Q: What stands out at this site on the bifunctional aldolase/short-chain dehydrogenase from a Pelagibacteraceae bacterium?

A: A phenylalanine near the end of the target chain, cupped by the sheet and helix of a 94-residue minibinder. All structures and binding effects here are model predictions, and experiments might disagree.

Q: The target sequence is: MKSKYNEKEAKSYIKKYAKRGVPKDLALRIYTTQLLGNDPTVVLHGGGNTSVKSSLDTLLDENEEIIYVKGSGKDMGNIEEDGFPALEMKNLLGMRKLTELDDFQMVNYQRKYMLDTSFPNASVETLLHAFFTS

The starting binder is: EIELGNFVLKIEPPSSDDGNYIIVYLYNKNKKGEPVKAIIIDDKSSSTVDIFFSSDGSGSGDIEDYFDDEEDKKELRKLRFKIFLAIVDVKENN

Computed backbone of the complex, before any changes:
Amino acid sequence: MKSKYNEKEAKSYIKKYAKRGVPKDLALRIYTTQLLGNDPTVVLHGGGNTSVKSSLDTLLDENEEIIYVKGSGKDMGNIEEDGFPALEMKNLLGMRKLTELDDFQMVNYQRKYMLDTSFPNASVETLLHAFFTS
Amino acid sequence: EIELGNFVLKIEPPSSDDGNYIIVYLYNKNKKGEPVKAIIIDDKSSSTVDIFFSSDGSGSGDIEDYFDDEEDKKELRKLRFKIFLAIVDVKENN
Repeated sequence: MKSKYNEKEAKSYIKKYAKRGVPKDLALRIYTTQLLGNDPTVVLHGGGNTSVKSSLDTLLDENEEIIYVKGSGKDMGNIEEDGFPALEMKNLLGMRKLTELDDFQMVNYQRKYMLDTSFPNASVETLLHAFFTS
Repeated sequence: EIELGNFVLKIEPPSSDDGNYIIVYLYNKNKKGEPVKAIIIDDKSSSTVDIFFSSDGSGSGDIEDYFDDEEDKKELRKLRFKIFLAIVDVKENN
């Protein structure tokens, strides 16, 4: 996947999305997600989701650790920032201690930990994304 | 290999020593067919994770969509969290 990555294009995405108030980490994830979504060897089998860990100031906290996870049902090839809900990492990681979690509870708590609940639901693999990159 | 109900989960580390990915195979042990394959790419330098599915299925974003039997789909939904924990445990022990 990284073989199609172009530094000039990446910098162009950072500049373009900065004008829209999108932080660098998310702008780069949008770029690389669109690269993946426009690769017929990946998308033809229909399934993928992407994430990036970052931090931002939330309502009550400065520099809170969050994860942006591709929204369920969003097309990777033309995704924008409105397809990347942000979720609180602290609460997602807290679920690692559980031995069981049914699918309804998993989806319910993923939605509960979104910073902005007007976004689409994050992919059902959200906890796998959260547990991997630490 | 890990057995979870009627399913087998096979988790393979990368074939190269510098790989940043894990390959996961999931299949019903009592049925013929190709395993469902997932590739998970973890890039710590950019703090990103990619998850991809590949099979003969219709190509939705959910792993149960690659299984045609509704009972298999129901069982996979019940096992999803345990599947995630198993994958993460292998990642952490490598």

How do they meet?

A: That phenylalanine is the target's F132. The binder's fifth strand, S47 to F53, pairs with the target backbone from G47 to K53, while its helix covers target L127, L128 and F131.

Q: Before I order I87Y/K91S, does it hurt binding?

A: Yes, predicted binding suffers. Both binder helix positions originally touch target F132. S91 still does, but Y87 keeps only target L128. A looser enclosure of F132 may contribute, though neither mutation is isolated.

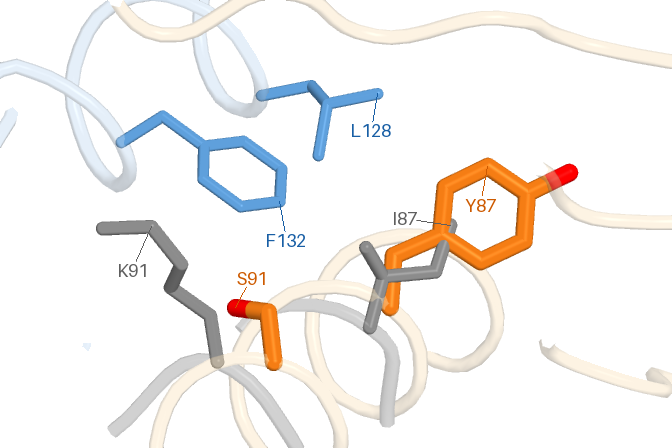
I87Y/K91S beside target L128 and F132, with old side chains gray, new ones orange and target residues blue. The close-ups each come from a single predicted structure, whose polar contacts are dashed; the description keeps to bonds found in a majority of the models.

Q: Would you expect F52H/F81P to loosen the hold?

A: No, the modelled hold is about unchanged. On the strand, H52 keeps target L36 but loses V42. On the helix, P81 leaves the target pocket lined by L98, L127 and F131 for the area around D103 and M106. The contacts don't explain this tolerance.

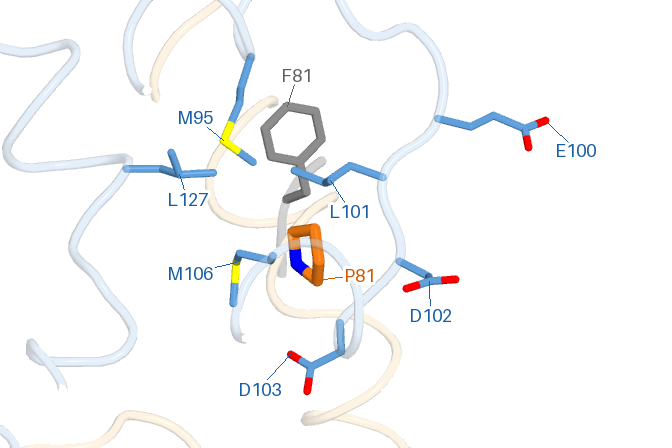
F81P with target residues including L101, D103 and L127.

Q: Is F52L alone better, worse or the same?

A: About the same, as predicted. Leucine retains target L36 and gives up V42, suggesting that this strand position can do without a ring.

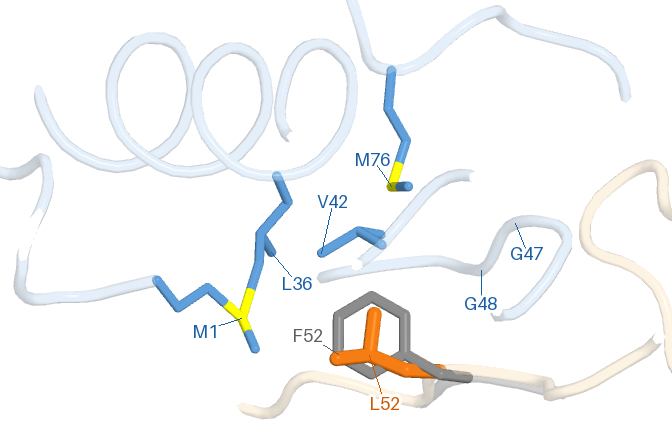
F52L near target L36 and V42.

Q: Does D50P/D62F leave binding intact?

A: No, it impairs predicted binding. P50 loses the salt bridge to target R29, the pose shifts, and binder S47 unpairs from target K53. Proline plausibly distorts the strand. In the loop, F62 still touches target V124, but its own effect is unknown.

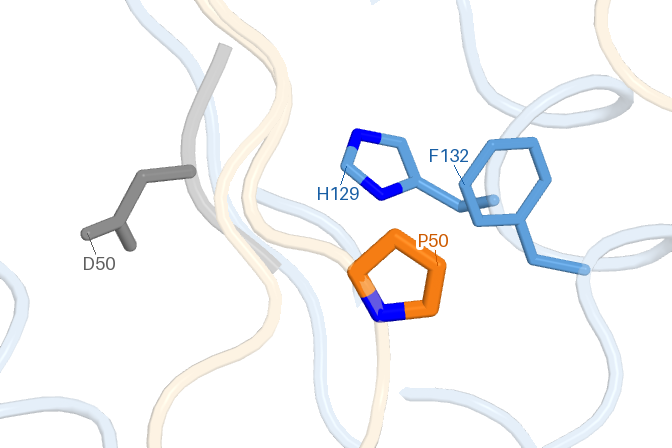
D50P with target H129 and F132, the old binder overlaid on the new pose.

Q: If I order L85V/E92D, does binding suffer?

A: No, it is computed to be essentially neutral. Both shortened helix residues withdraw from target R96: V85 only grazes it, and D92 loses the salt bridge. That pairing appears dispensable.

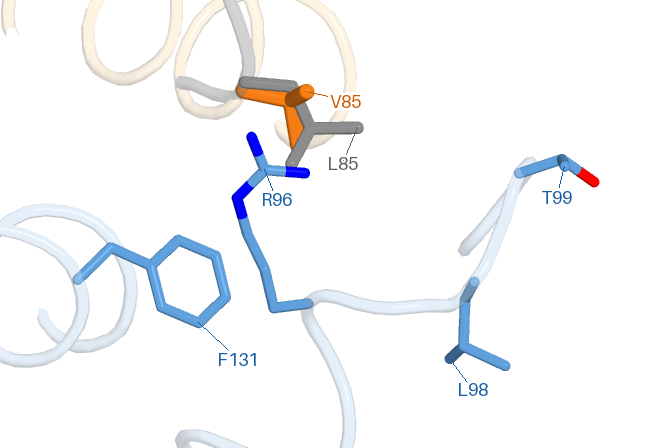
L85V near target R96 and F131.

Q: Should F84I/I87L weaken the grip?

A: No, the predicted grip holds. On the helix, I84 leaves target M106, V124 and E125, keeps L127 and L128, and adds F131. L87 loses target F132, so that loss alone probably doesn't explain the I87Y/K91S result.

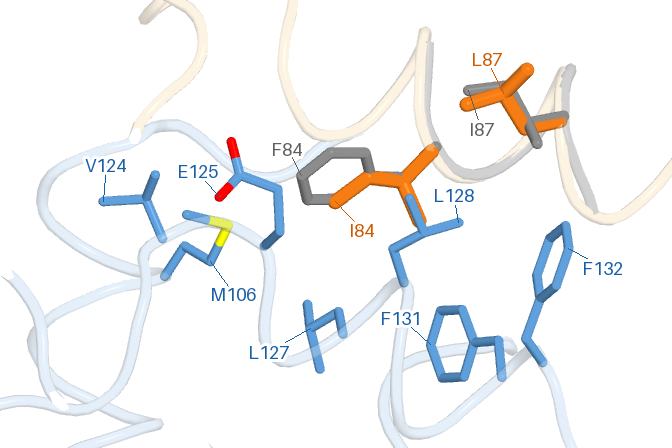
F84I/I87L with target residues including L127, L128 and F132.

Q: How does V49I compare with the current lead?

A: It is modelled as about the same. Isoleucine, also a good strand former, preserves the backbone hydrogen bonds to target R29 and S51 and trades T133 for F132.

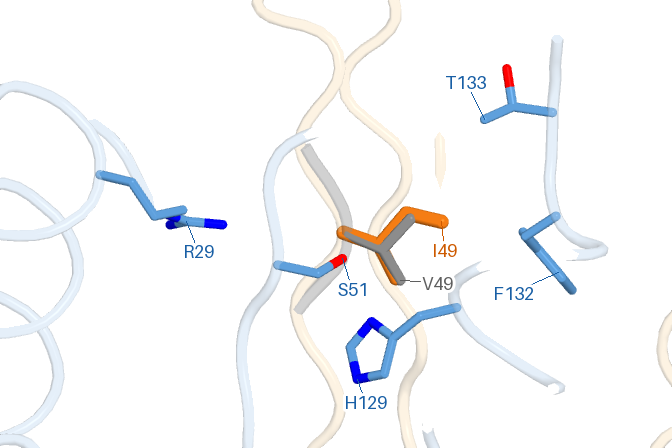
V49I among target R29, S51, H129, F132 and T133.

Q: Does binding survive F52Y?

A: Yes, essentially untouched in the prediction. Tyrosine keeps target V42 and loses L36, the reverse of leucine. Neither contact seems essential by itself.

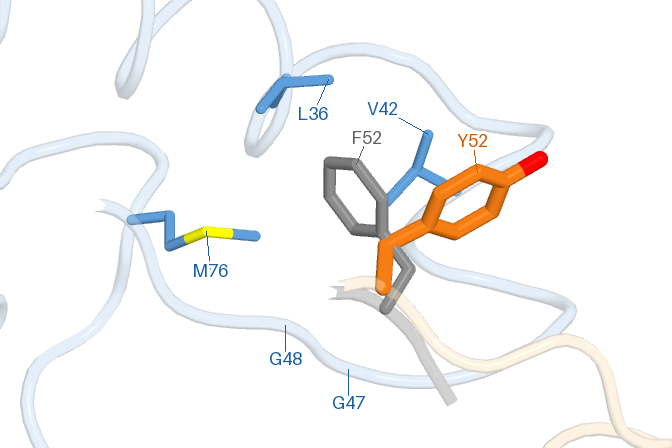
F52Y near target L36 and V42.

Q: Before I order F84Y/E92H, is there a cost?

A: No, it is predicted to be about neutral. Y84 hydrogen-bonds to the target's V124 backbone but loses M106 and L127. H92 swaps the salt bridge for hydrogen bonds to target R96 and the F131 backbone. Gains and losses may cancel.

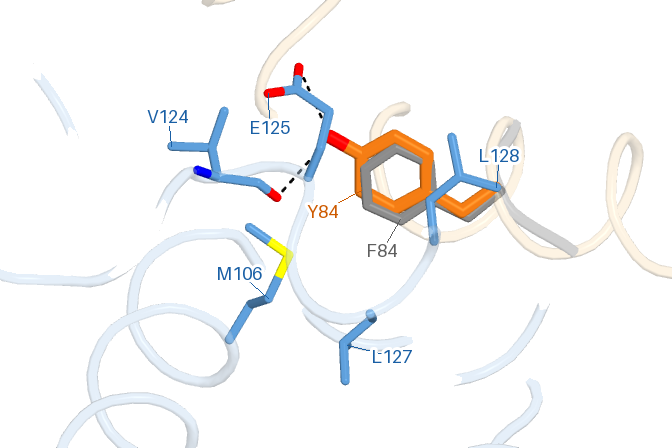
F84Y with target M106, V124, E125, L127 and L128.

Q: Would D50R/F84L loosen the hold?

A: Yes, the modelled hold loosens. R50 puts a positive charge beside target R29, replacing a salt bridge, and L84 retains only target L128. Repulsion and thinner packing could both contribute.

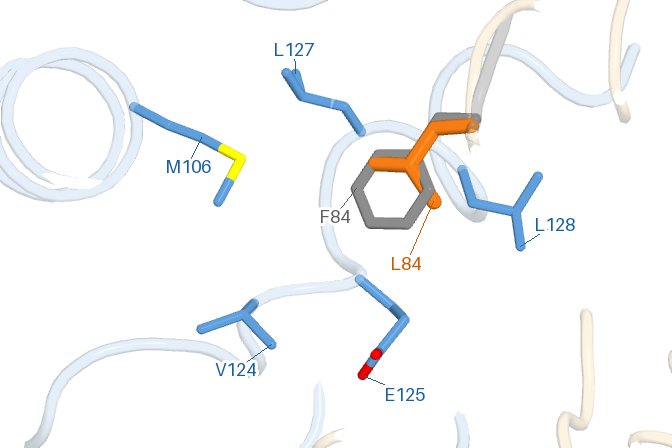
F84L with target residues including V124, L127 and L128.

Q: Is D42L/S47N better, worse or the same?

A: Better in the prediction, and this candidate becomes the current lead. L42, on the fourth strand, touches target F132 as aspartate did, but a hydrocarbon should suit that ring better than a charge. N47 preserves the backbone pairing with target K53, and binder V49 now reaches F132. Neither mutation can take sole credit.

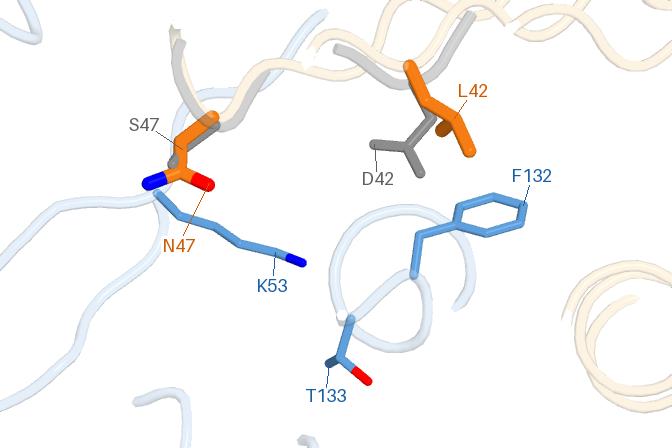
D42L/S47N with target K53, F132 and T133.

Q: Does adding G59P leave binding intact?

A: Yes, predicted binding hardly moves. This loop glycine only brushes target G46 and G47, and proline makes no lasting contact, so little seems at stake.

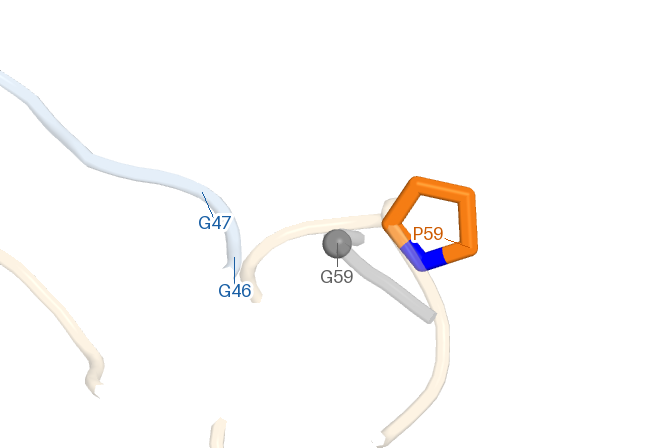
G59P near target G46 and G47.

Q: If I order F84Y on the current lead, does it hurt?

A: No, it is computed to be neutral. Tyrosine again bonds to the target's V124 backbone and loses L127. The new bond may only repay the cost of taking a hydroxyl out of water.

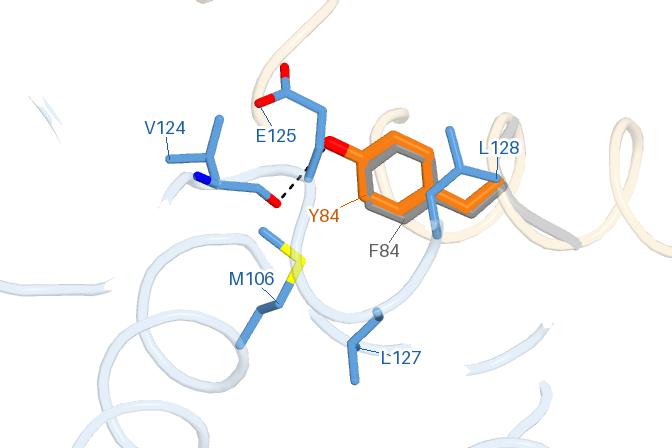
F84Y beside target V124, E125, L127 and L128.

Q: Would you expect L9I/N30K to weaken the grip?

A: No, the expected grip is about the same. These positions, on the second strand and in a loop, have no persistent target contact before or after.

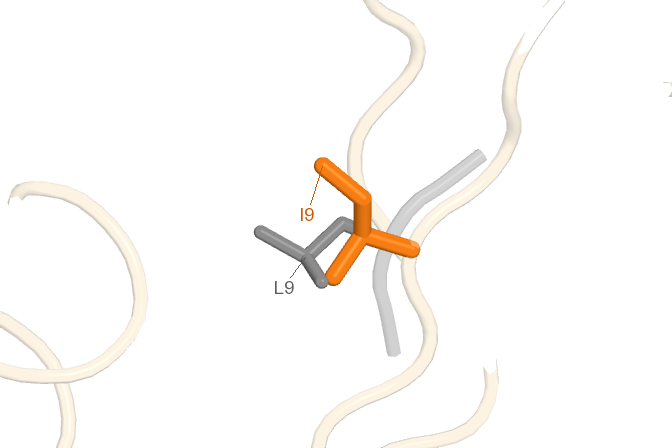
L9I, with no target residue close enough to draw.

Q: How does D62P compare with the current lead?

A: It is predicted to bind better and takes over as the current lead. Proline keeps the contact with target V124 and removes a negative charge near target E125. Binder Y66 also gains a hydrogen bond to the target's G47 backbone, and binder F81 reaches target M106. Less repulsion and a stiffer loop are plausible causes. D62F also removed the charge, but D50P may have masked any benefit.

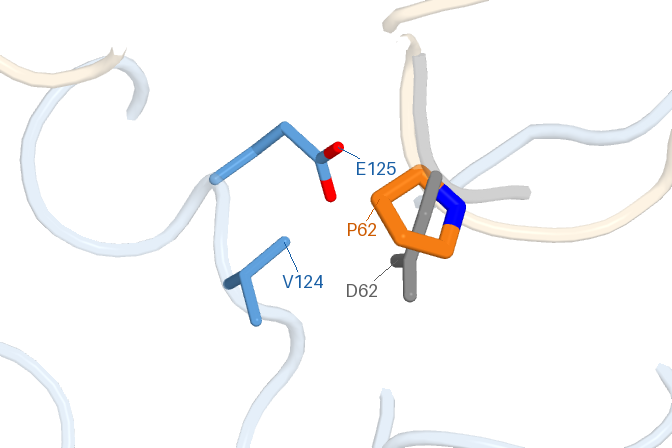
D62P beside target V124 and E125.

Q: Does F81Y preserve binding?

A: Yes, modelled binding is essentially untouched. Tyrosine keeps the pocket contacts and adds hydrogen bonds to the target's M95 and L98 backbone, while binder L85 loses target R96. Burying the hydroxyl may offset those bonds.

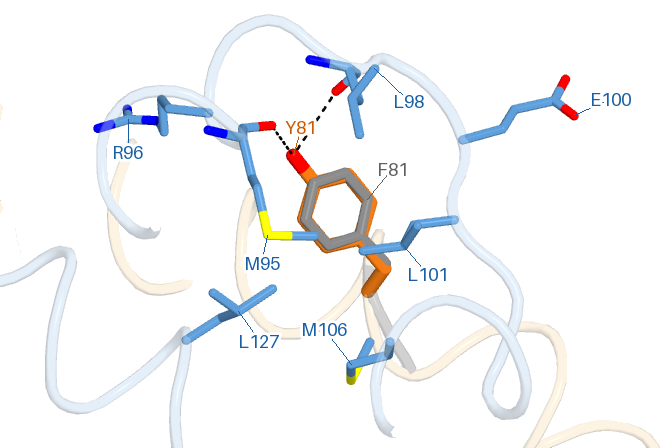
F81Y among target residues including M95, L98 and L127.

Q: Before I order P62D/F81Y, does it hurt binding?

A: Yes, predicted binding suffers. D62 brings its charge back beside target E125 and loses V124, while Y81 makes the same backbone bonds as before. Since F81Y alone is neutral, the evidence points to P62D.

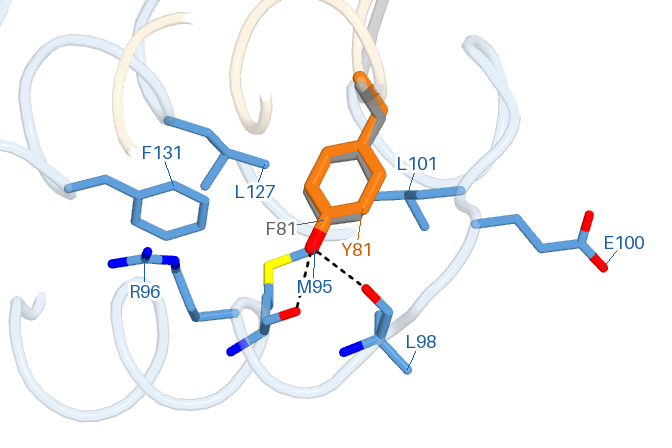
F81Y with target residues including M95, L98 and F131.

Q: Which design comes out best overall?

A: The one carrying D42L/S47N/D62P, predicted to bind far better than the start, with a confidently modelled interface.

Its sequence is: EIELGNFVLKIEPPSSDDGNYIIVYLYNKNKKGEPVKAIIILDKSSNTVDIFFSSDGSGSGPIEDYFDDEEDKKELRKLRFKIFLAIVDVKENN

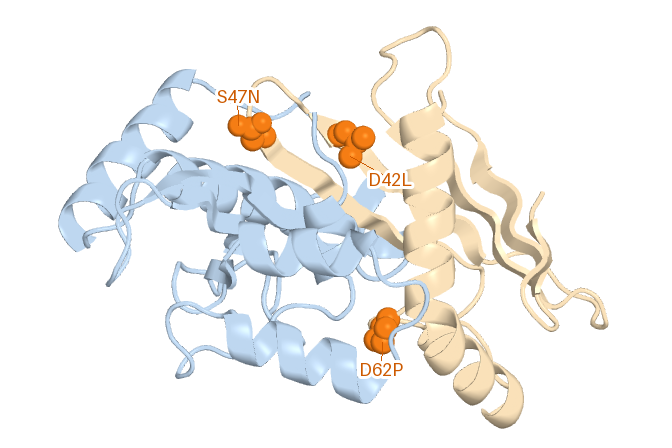
The final complex, with the target pale blue, the binder pale orange and the mutated side chains as orange spheres.

Q: What does this target want from a binder?

A: The predictions favor an unbroken strand pairing through binder N47, V49, I51 and F53, with D50 facing target R29. Around target F132 they favor mostly nonpolar side chains, such as binder I22, I40, L42 and V88, although L42's benefit cannot be separated from N47's. Beside target V124 and E125, they favor proline over aspartate at binder position 62.

Binder F81 and F84 cover the hydrophobic patch around target L127, and tyrosine serves about equally well at either. Positions 52, 85 and 92 look forgiving, and extra hydrogen bonds alone need not improve predicted binding.

The predictions argue against a negative charge at 62. They also discourage proline or arginine at 50 and the I87Y/K91S combination, though that evidence comes only from paired mutations.